The surface that this nanobody covered on its target, a thioesterase from Mycobacteriaceae, was a patch of beta strands bordered by loops, together with the end of a helix and the tail leading away from it. On the strands, very small residues lay alongside a tryptophan and an arginine, while the loops carried several charges. All the structures and binding effects described here were predicted, not measured, and they may be mistaken.

The target sequence, possibly one domain of the protein, was: MVSGIDLAAMLHDAANDLVAELFGAADLNSLAKLVIRPVLRGISAVFDAPLTPGTPVIVGATLESLSRRSFELRTGAWMAQTRELVAHGGAAFVVVDAKSRKAVAVPENVTDALRRLRPALSASAKTSDNQ

The starting nanobody was: EVQLVESGGGLVEAGGSLRLSCVASGLTSSIDDMAWFRQVPGQEREFVSHIFVAFDDTYYADSVKGRFTISRDNAKNAMYLQMNELKPDDTAVYYCAASSGWSRHLTKPESYGFWGQGTQVTVSS

The predicted pose of the binder on its target:
């Protein structure tokens, strides 16, 4: 059986790959050198089905929530052949200025990229925001 | 809620091509999965193809692999199915389906909560 720690690592690798891409970094080391950078605040993993070692999986991440200074990603893993969900989770990030060590706004280019991961809301979401 | 509207169905001779479209409207930011299913009268809905909204992965039923291509355009809230080398066995009503959140079983119709009205594809020999 694939361990829960190994599954959680697969999920978190997907989140890290997406975060690095959003901030224009080649990897986690490059990400850690940015002045305005995301800081991990929490992770979660839920194991939905057992996984035999060597079974190919598809792992992905998307936007769960977005605030002015923070965002949360949702992660999932599916068996590549059966397309059944084996694990899902999340990763929460706060954006900080490395010099001041204070939380700052998510850069606009990052928020734009995050919104493109999920289709823009039609009229109903903007209507509720105005209420 | 999410509304799905299919278009592009019709009559085509065997070996021909059609392109189906599915346009989503409403609370579309909740959609994580989209898929095409097809149904012949008297049979259960058959899985055709699946695409994730947020990341690059597509999946096809063996019967259509190599002939059909699924794609999406998030700016237009649209999903497409390019159907090439059509066969009489491809004759069916084609349905667009979507899930709020990720589906537990990407190929099962019961995992999808939103459905279009269907569009007829008829392939003559």
């Amino acid at each position: 059986m694939v361990s829960g720690i190994d599954l959680a690592a697969m999920l978190h690798d997907a989140a890290n790959d997406l975060v690095a891409e959003l901030f224009g970094a080649a990897d986690l080391n490059s990400l850690a050198k940015l002045v305005i950078r995301p800081v991990l605040r929490g992770i979660s993993a839920v194991f939905d089905a057992p996984l035999t070692p060597g079974t190919p999986v598809i792992v992905g991440a998307t936007l769960e929530s977005l605030s002015r200074r923070s965002f949360e990603l949702r992660t999932g893993a599916w068996m590549a052949q059966t397309r059944e969900l084996v694990a899902h989770g999340g990763a929460a990030f706060v954006v900080v200025d490395a010099k001041s060590r204070k939380a700052v706004a998510v850069p606009e280019n990052v928020t734009d990229a995050l919104r493109r991961l999920r289709p823009a809301l039609s009229a109903s979401a903007k209507t509720s925001d105005n209420q | 809620e999410v509304q799905l509207v299919e278009s592009g169905g019709g009559l085509v001779e065997a070996g021909g091509s059609l392109r189906l479209s599915c346009v989503a409207s409403g609370l579309t930011s909740s959609i994580d999965d989209m898929a095409w299913f097809r149904q012949v009268p008297g049979q259960e809905r058959e899985f055709v193809s699946h695409i994730f909204v947020a990341f690059d992965d597509t999946y096809y039923a063996d019967s259509v692999k190599g002939r059909f291509t699924i794609s999406r355009d998030n700016a237009k809230n649209a999903m497409y199915l390019q159907m090439n080398e059509l066969k009489p066995d491809d004759t069916a009503v084609y349905y667009c389906a979507a899930s709020s959140g990720w589906s537990r079983h990407l190929t099962k119709p019961e995992s999808y909560g939103f459905w279009g009205q269907g569009t007829q594809v008829t392939v003559s020999s």

Residues are numbered sequentially along each chain, without an antibody numbering scheme. Of the binder's three variable loops, CDR1 ran along the target's tail near R118 to A120, CDR2 lay over the strands around G60 and W78, and CDR3 reached across the strands to the loop containing R83 to L85. Each round edited the working design, meaning the best binder found up to that point.

The first round changed S to E at position 30, a CDR1 serine that only grazed the target's R118. Predicted affinity was essentially unchanged, and the edit was not kept. The glutamate also stayed at the fringe of R118. Opposite charges can be neighbors without forming a salt bridge, which needs suitable distance and geometry.

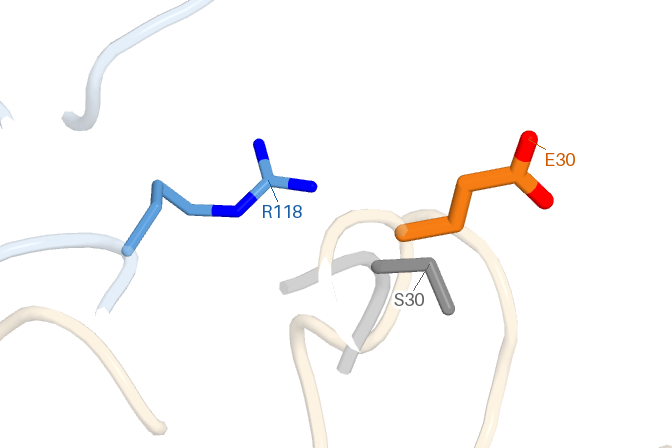
S to E at position 30 is shown near target R118, with the old side chain gray, the new one orange and target residues blue, as in all the close-ups. Only one of the repeated predictions is pictured each time, with dashes for its possible hydrogen bonds; the text goes by what most predictions agree on, which may be fewer bonds.

Round 2 combined G to Q at position 26 with W to Q at position 102. The glycine had brushed the target's L121 and S122, whereas the CDR3 tryptophan had spread over its strand residues A61, T62, R74, T75, G76 and W78. The pair was predicted to weaken binding greatly, and the variant could not be placed reliably on the target. Loss of the broad indole ring was the likelier cause, although neither edit was tested alone.

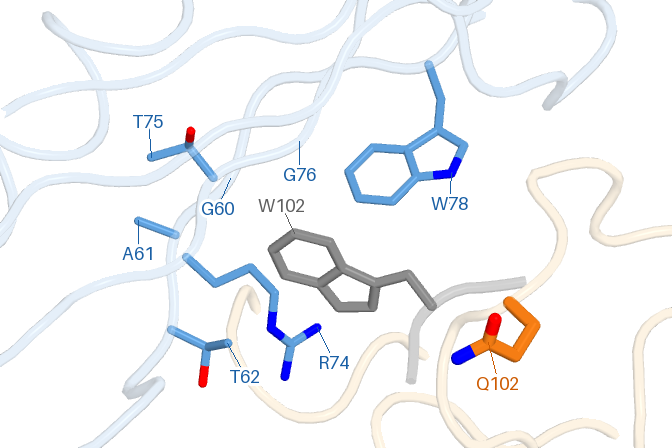
W to Q at position 102 is overlaid on the earlier pose, with target G60, A61, T62, R74, T75, G76 and W78.

In round 3 the edit was R to F at position 104. This CDR3 arginine had formed a salt bridge with the target's D48 and a backbone-to-backbone hydrogen bond with its L85. The calculation strongly disfavored the change and gave no dependable binding geometry. Phenylalanine cannot pair with a carboxylate, so the missing charge was a plausible explanation.

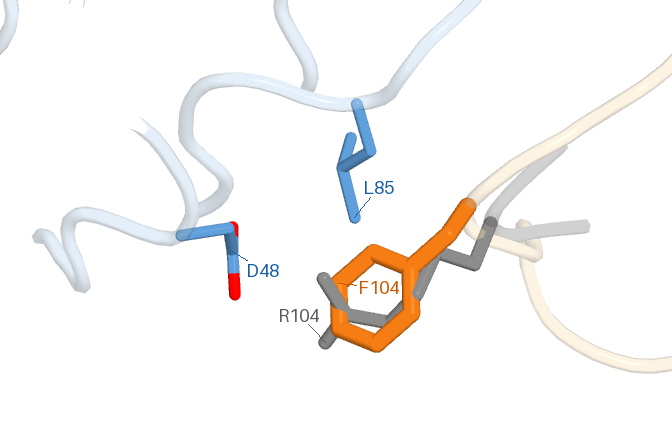
R to F at position 104 is shown with target D48 and L85.

Round 4 tried F to Y at position 52, where the CDR2 ring had rested against the target's W78. Predicted affinity was much lower, and the binder's placement became uncertain. Tyrosine adds only a hydroxyl, which suggested that the tip of this ring had either no spare room or no partner for a polar group.

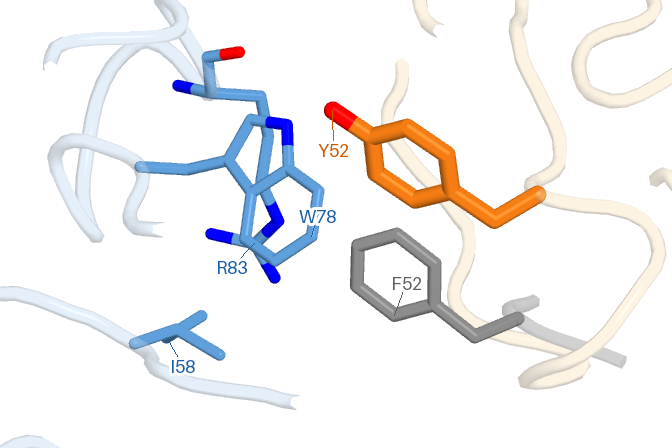
F to Y at position 52 is shown among target I58, W78 and R83.

Round 5 changed D to S at position 33, a CDR1 residue with no consistent contact with the target. The edit was predicted to strengthen binding and entered the working design. The serine made no lasting contact either, but the binder's W102 gained a hydrogen bond to the backbone of target T75. The benefit was probably indirect: removing a charge may have let nearby binder residues settle differently.

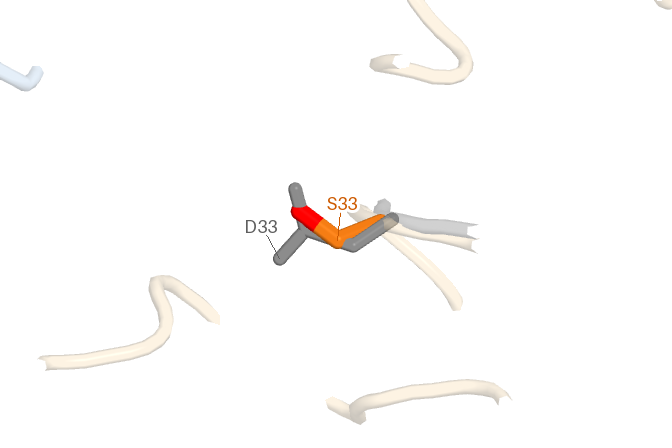
D to S at position 33 is shown with no target residue near enough to draw.

Round 6 paired D to S at position 32 with V to R at position 53. In the working design, the aspartate had formed a salt bridge with the target's R74, and the valine had leaned on its P119. Together the edits were heavily disfavored by the calculation. S32 hardly reached R74, and R53 lay against target L117 instead of P119. The binder's A54, N74 and N77 also lost contacts with target L117, A120 and P119, respectively. Either the broken charge pair or the bulkier arginine could have been responsible.

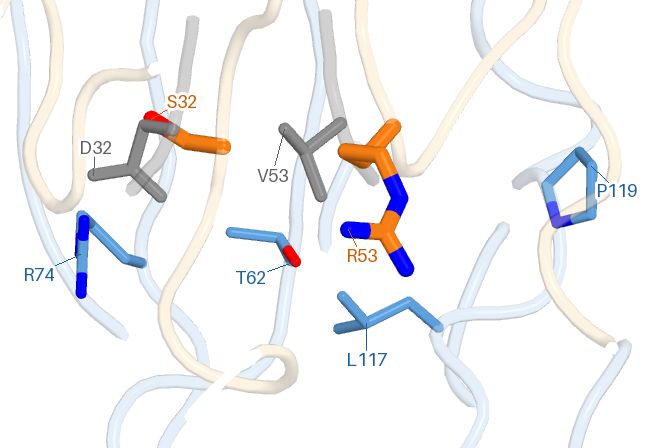
V to R at position 53 and D to S at position 32 are shown with target T62, R74, L117 and P119.

In round 7, S to W at position 30 came with F to P at position 55. The serine had skimmed the target's R118, and the CDR2 phenylalanine had covered its G60 and W78. Predicted affinity fell sharply, and no trustworthy complex emerged. Proline removes the aromatic surface and restricts the backbone, which could have accounted for this, but the large tryptophan may also have contributed.

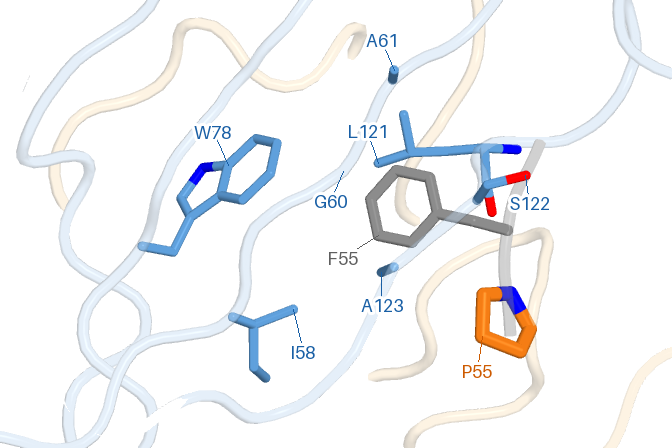
F to P at position 55 is shown with target I58, G60, A61, W78, L121, S122 and A123.

Round 8 made the edit R to S at position 104, replacing the arginine that engaged the target's D48 and L85. It was predicted to weaken binding substantially. Serine kept the backbone bond to L85 but lost the salt bridge. Elsewhere the binder gained contacts with the target's R118, P119 and S122, while its A54 left L117 and its S103 lost a hydrogen bond to W78. Taken with the phenylalanine result, this suggested that position 104 needed its positive side chain as well as its backbone.

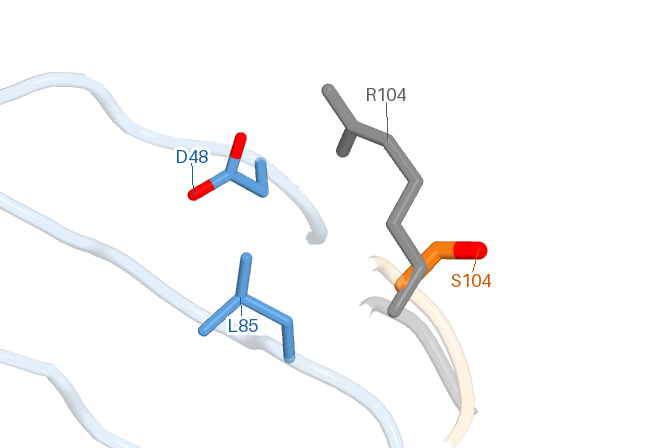
R to S at position 104 is shown beside target D48 and L85.

Round 9 changed D to E at position 32, lengthening the acid that paired with the target's R74. The calculation disfavored it by a wide margin. The salt bridge survived, and binder R104 gained a hydrogen bond to the backbone of target D48, while binder N77 lost touch with target P119. These small shifts did not explain so large a penalty, though the longer side chain may have fitted awkwardly.

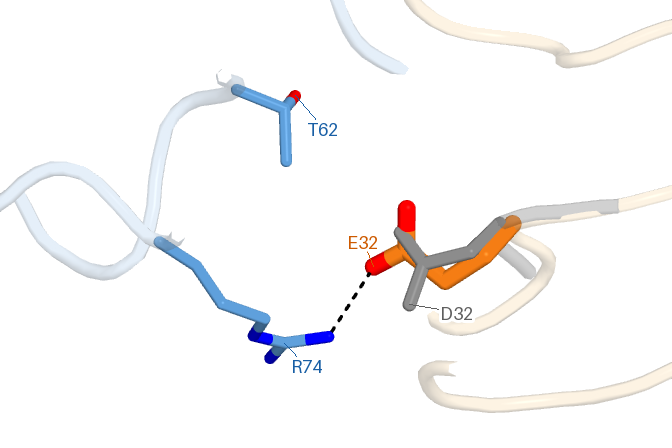
D to E at position 32 is shown with target T62 and R74.

The edit in round 10 was F to K at position 55, at the ring lying over the target's G60 and W78. Predicted affinity was far lower, with no well-defined docking arrangement. Glycine in a strand leaves a flat, open spot that a ring can cover, and a flexible, charged lysine was probably a poor substitute.

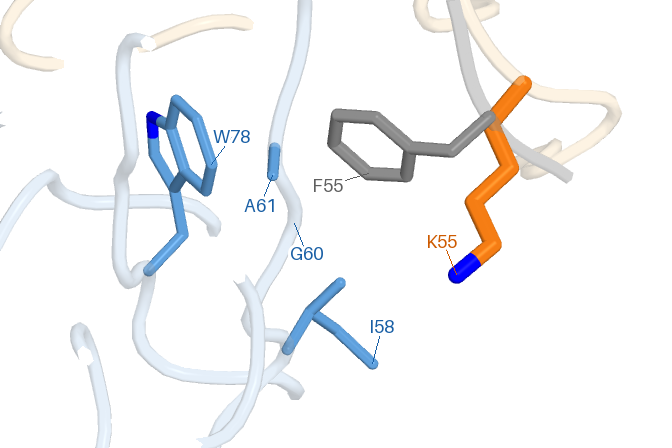
F to K at position 55 is overlaid on the earlier pose, with target I58, G60, A61 and W78.

Round 11 made two CDR3 edits, S to D at position 103 and L to Y at position 106. The serine's backbone had hydrogen-bonded to the target's W78. The leucine had nestled against W78 and R83, also bonding to R83 backbone to backbone. The combination was predicted to weaken binding severely, and the binder found no convincing position. A new charge or extra bulk near W78 could have done this, and the round could not separate them.

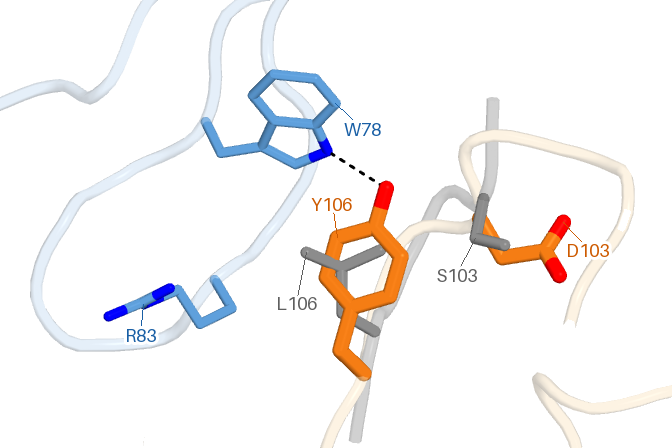
L to Y at position 106 and S to D at position 103 are shown with target W78 and R83.

Round 12 tested S to Y at position 103, again replacing the residue whose backbone bonded to target W78. This was strongly disfavored by the calculation, which left the bound arrangement unresolved. Tyrosine could in principle make the same backbone bond, so serine's small size or its effect on loop shape probably mattered.

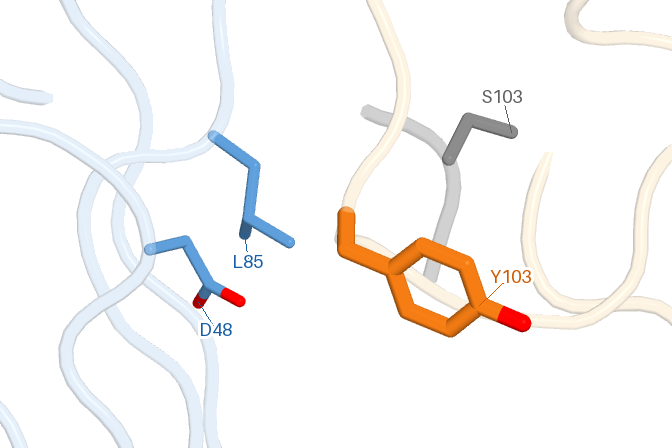
S to Y at position 103 is overlaid on the earlier pose, with target D48 and L85.

In round 13 the edit was L to W at position 106, where leucine had fitted against the target's W78 and R83. Predicted affinity dropped steeply, and no reliable contacts could be assigned. Both aromatic replacements tried here were larger than leucine, consistent with a space too tight for them.

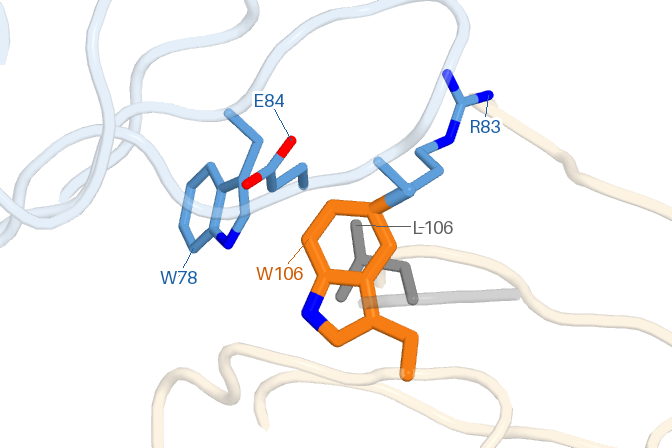
L to W at position 106 is shown with target W78, R83 and E84.

Round 14 tried F to W at position 55, enlarging the ring on the target's G60 and W78. It was predicted to weaken binding, though less than the earlier edits there. Tryptophan kept both contacts and CDR1 gained some with the target's R118 and L121, but the binder's V53, A54 and N74 lost theirs with P119, T62 and A120, respectively. The larger ring seemed to fit only by displacing its neighbors.

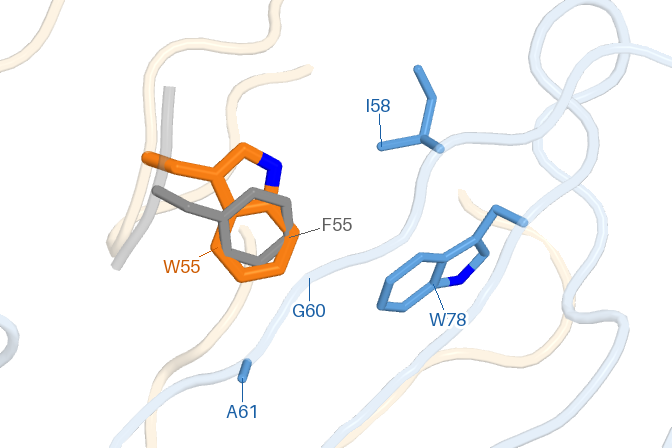
F to W at position 55 is shown with target I58, G60, A61 and W78.

Round 15 joined S to D at position 29 with F to M at position 55. The serine's backbone had bonded to target R118, and the phenylalanine had sat on G60 and W78. Predicted affinity was much lower. D29 lost that bond and merely brushed target A120, while methionine still reached G60 and W78. Despite a few gains elsewhere, the binder's V53, A54 and N74 lost the same contacts as in round 14. That echo hinted at position 55, without clearing the aspartate.

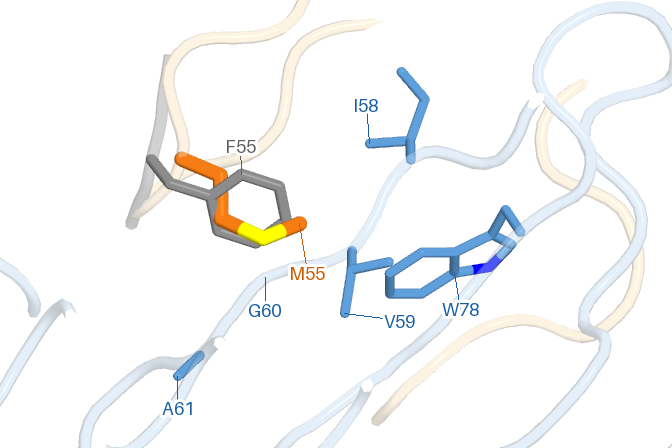
F to M at position 55 is shown with target I58, V59, G60, A61 and W78.

Round 16 changed F to T at position 55, putting a short, branched residue where the ring had met target G60 and W78. The calculation strongly disfavored it and produced no credible placement. Threonine was probably too small to cover the patch, and the series as a whole pointed to a preference for a flat, nonpolar group of phenylalanine's size.

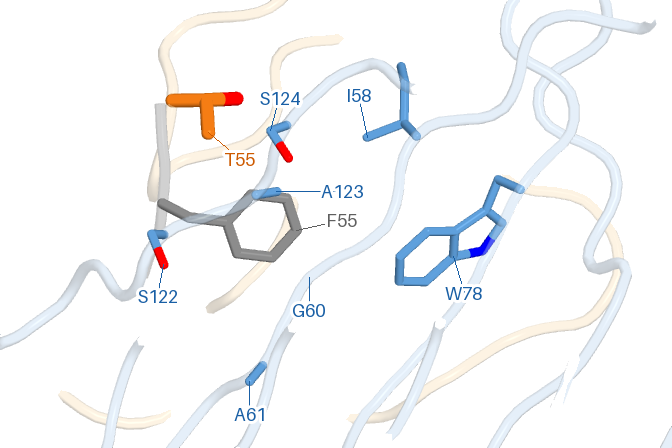
F to T at position 55 is shown with target I58, G60, A61, W78, S122, A123 and S124.

Round 17 combined T to R at position 28 with H to F at position 105. The threonine had rested on the target's P119, and the histidine on its E84. The pair was favored by the calculation, and both edits joined S33 in the working design. R28 had no persistent target contact, and F105 still lay against E84. The binder's V2 and I31 now met target L121, and D32 regained a salt bridge to R118 seen in the starting design, while S29, V53 and N74 gave up contacts with R118, P119 and A120. A rearranged hold on the tail may have supplied the gain, but neither edit could be credited alone.

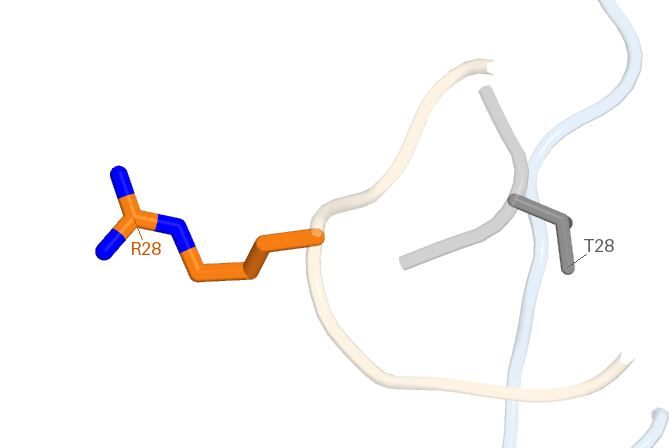
T to R at position 28 is shown with the old binder overlaid on the new pose and no target residue near enough to draw.

Round 18 changed S to G at position 111, a CDR3 residue that had made no regular contact with the target. Predicted affinity was higher, and the edit was kept. Glycine likewise stayed off the target, but binder W102 picked up contact with target A61, as it had at the start. Glycine's backbone freedom may have helped the loop seat that ring.

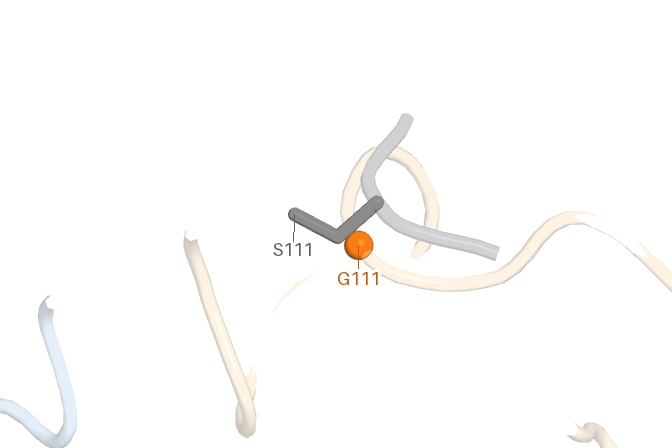
S to G at position 111 is shown with no target residue within drawing range.

The best design overall thus carried T to R at position 28, D to S at position 33, H to F at position 105 and S to G at position 111. Its predicted affinity was far higher than that of the starting nanobody, and its interface was modelled with confidence.

Its sequence was: EVQLVESGGGLVEAGGSLRLSCVASGLRSSIDSMAWFRQVPGQEREFVSHIFVAFDDTYYADSVKGRFTISRDNAKNAMYLQMNELKPDDTAVYYCAASSGWSRFLTKPEGYGFWGQGTQVTVSS

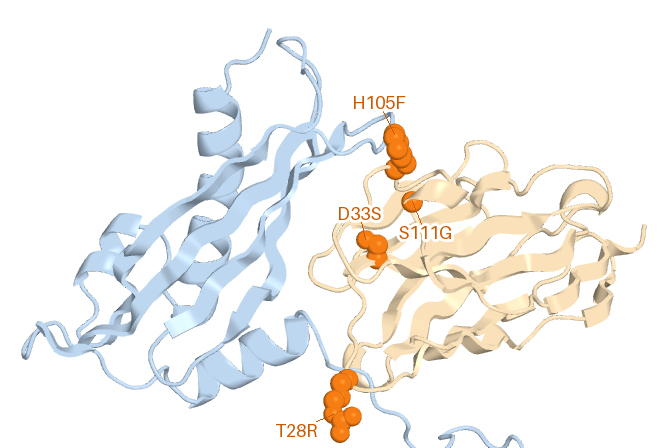
The whole final complex is shown with the target pale blue, the binder pale orange and the side chains that differ from the start as orange spheres.

Against this target, the predictions favored closely fitted nonpolar side chains over the strands: the binder's W102 across the patch around T62 and G76, F55 over G60, F52 against W78, and L106 against W78 and R83. They also favored particular charged partners, with binder R104 facing target D48 and binder D32 facing R74 and R118, as well as a small serine at position 103. The binder's D57 and Y59 also engaged target R83, but were never edited.

The changes to avoid, by these predictions, were removing those charges or rings and enlarging the fitted residues, even by a hydroxyl at position 52 or a methylene at position 32. The computed gains came from around that core: serine at 33 and glycine at 111, neither in steady contact with the target, and arginine at 28 together with phenylalanine at 105. The favored binder kept its central side chains intact and gathered its nonpolar V2, A24 and I31 around L121 in the target's tail.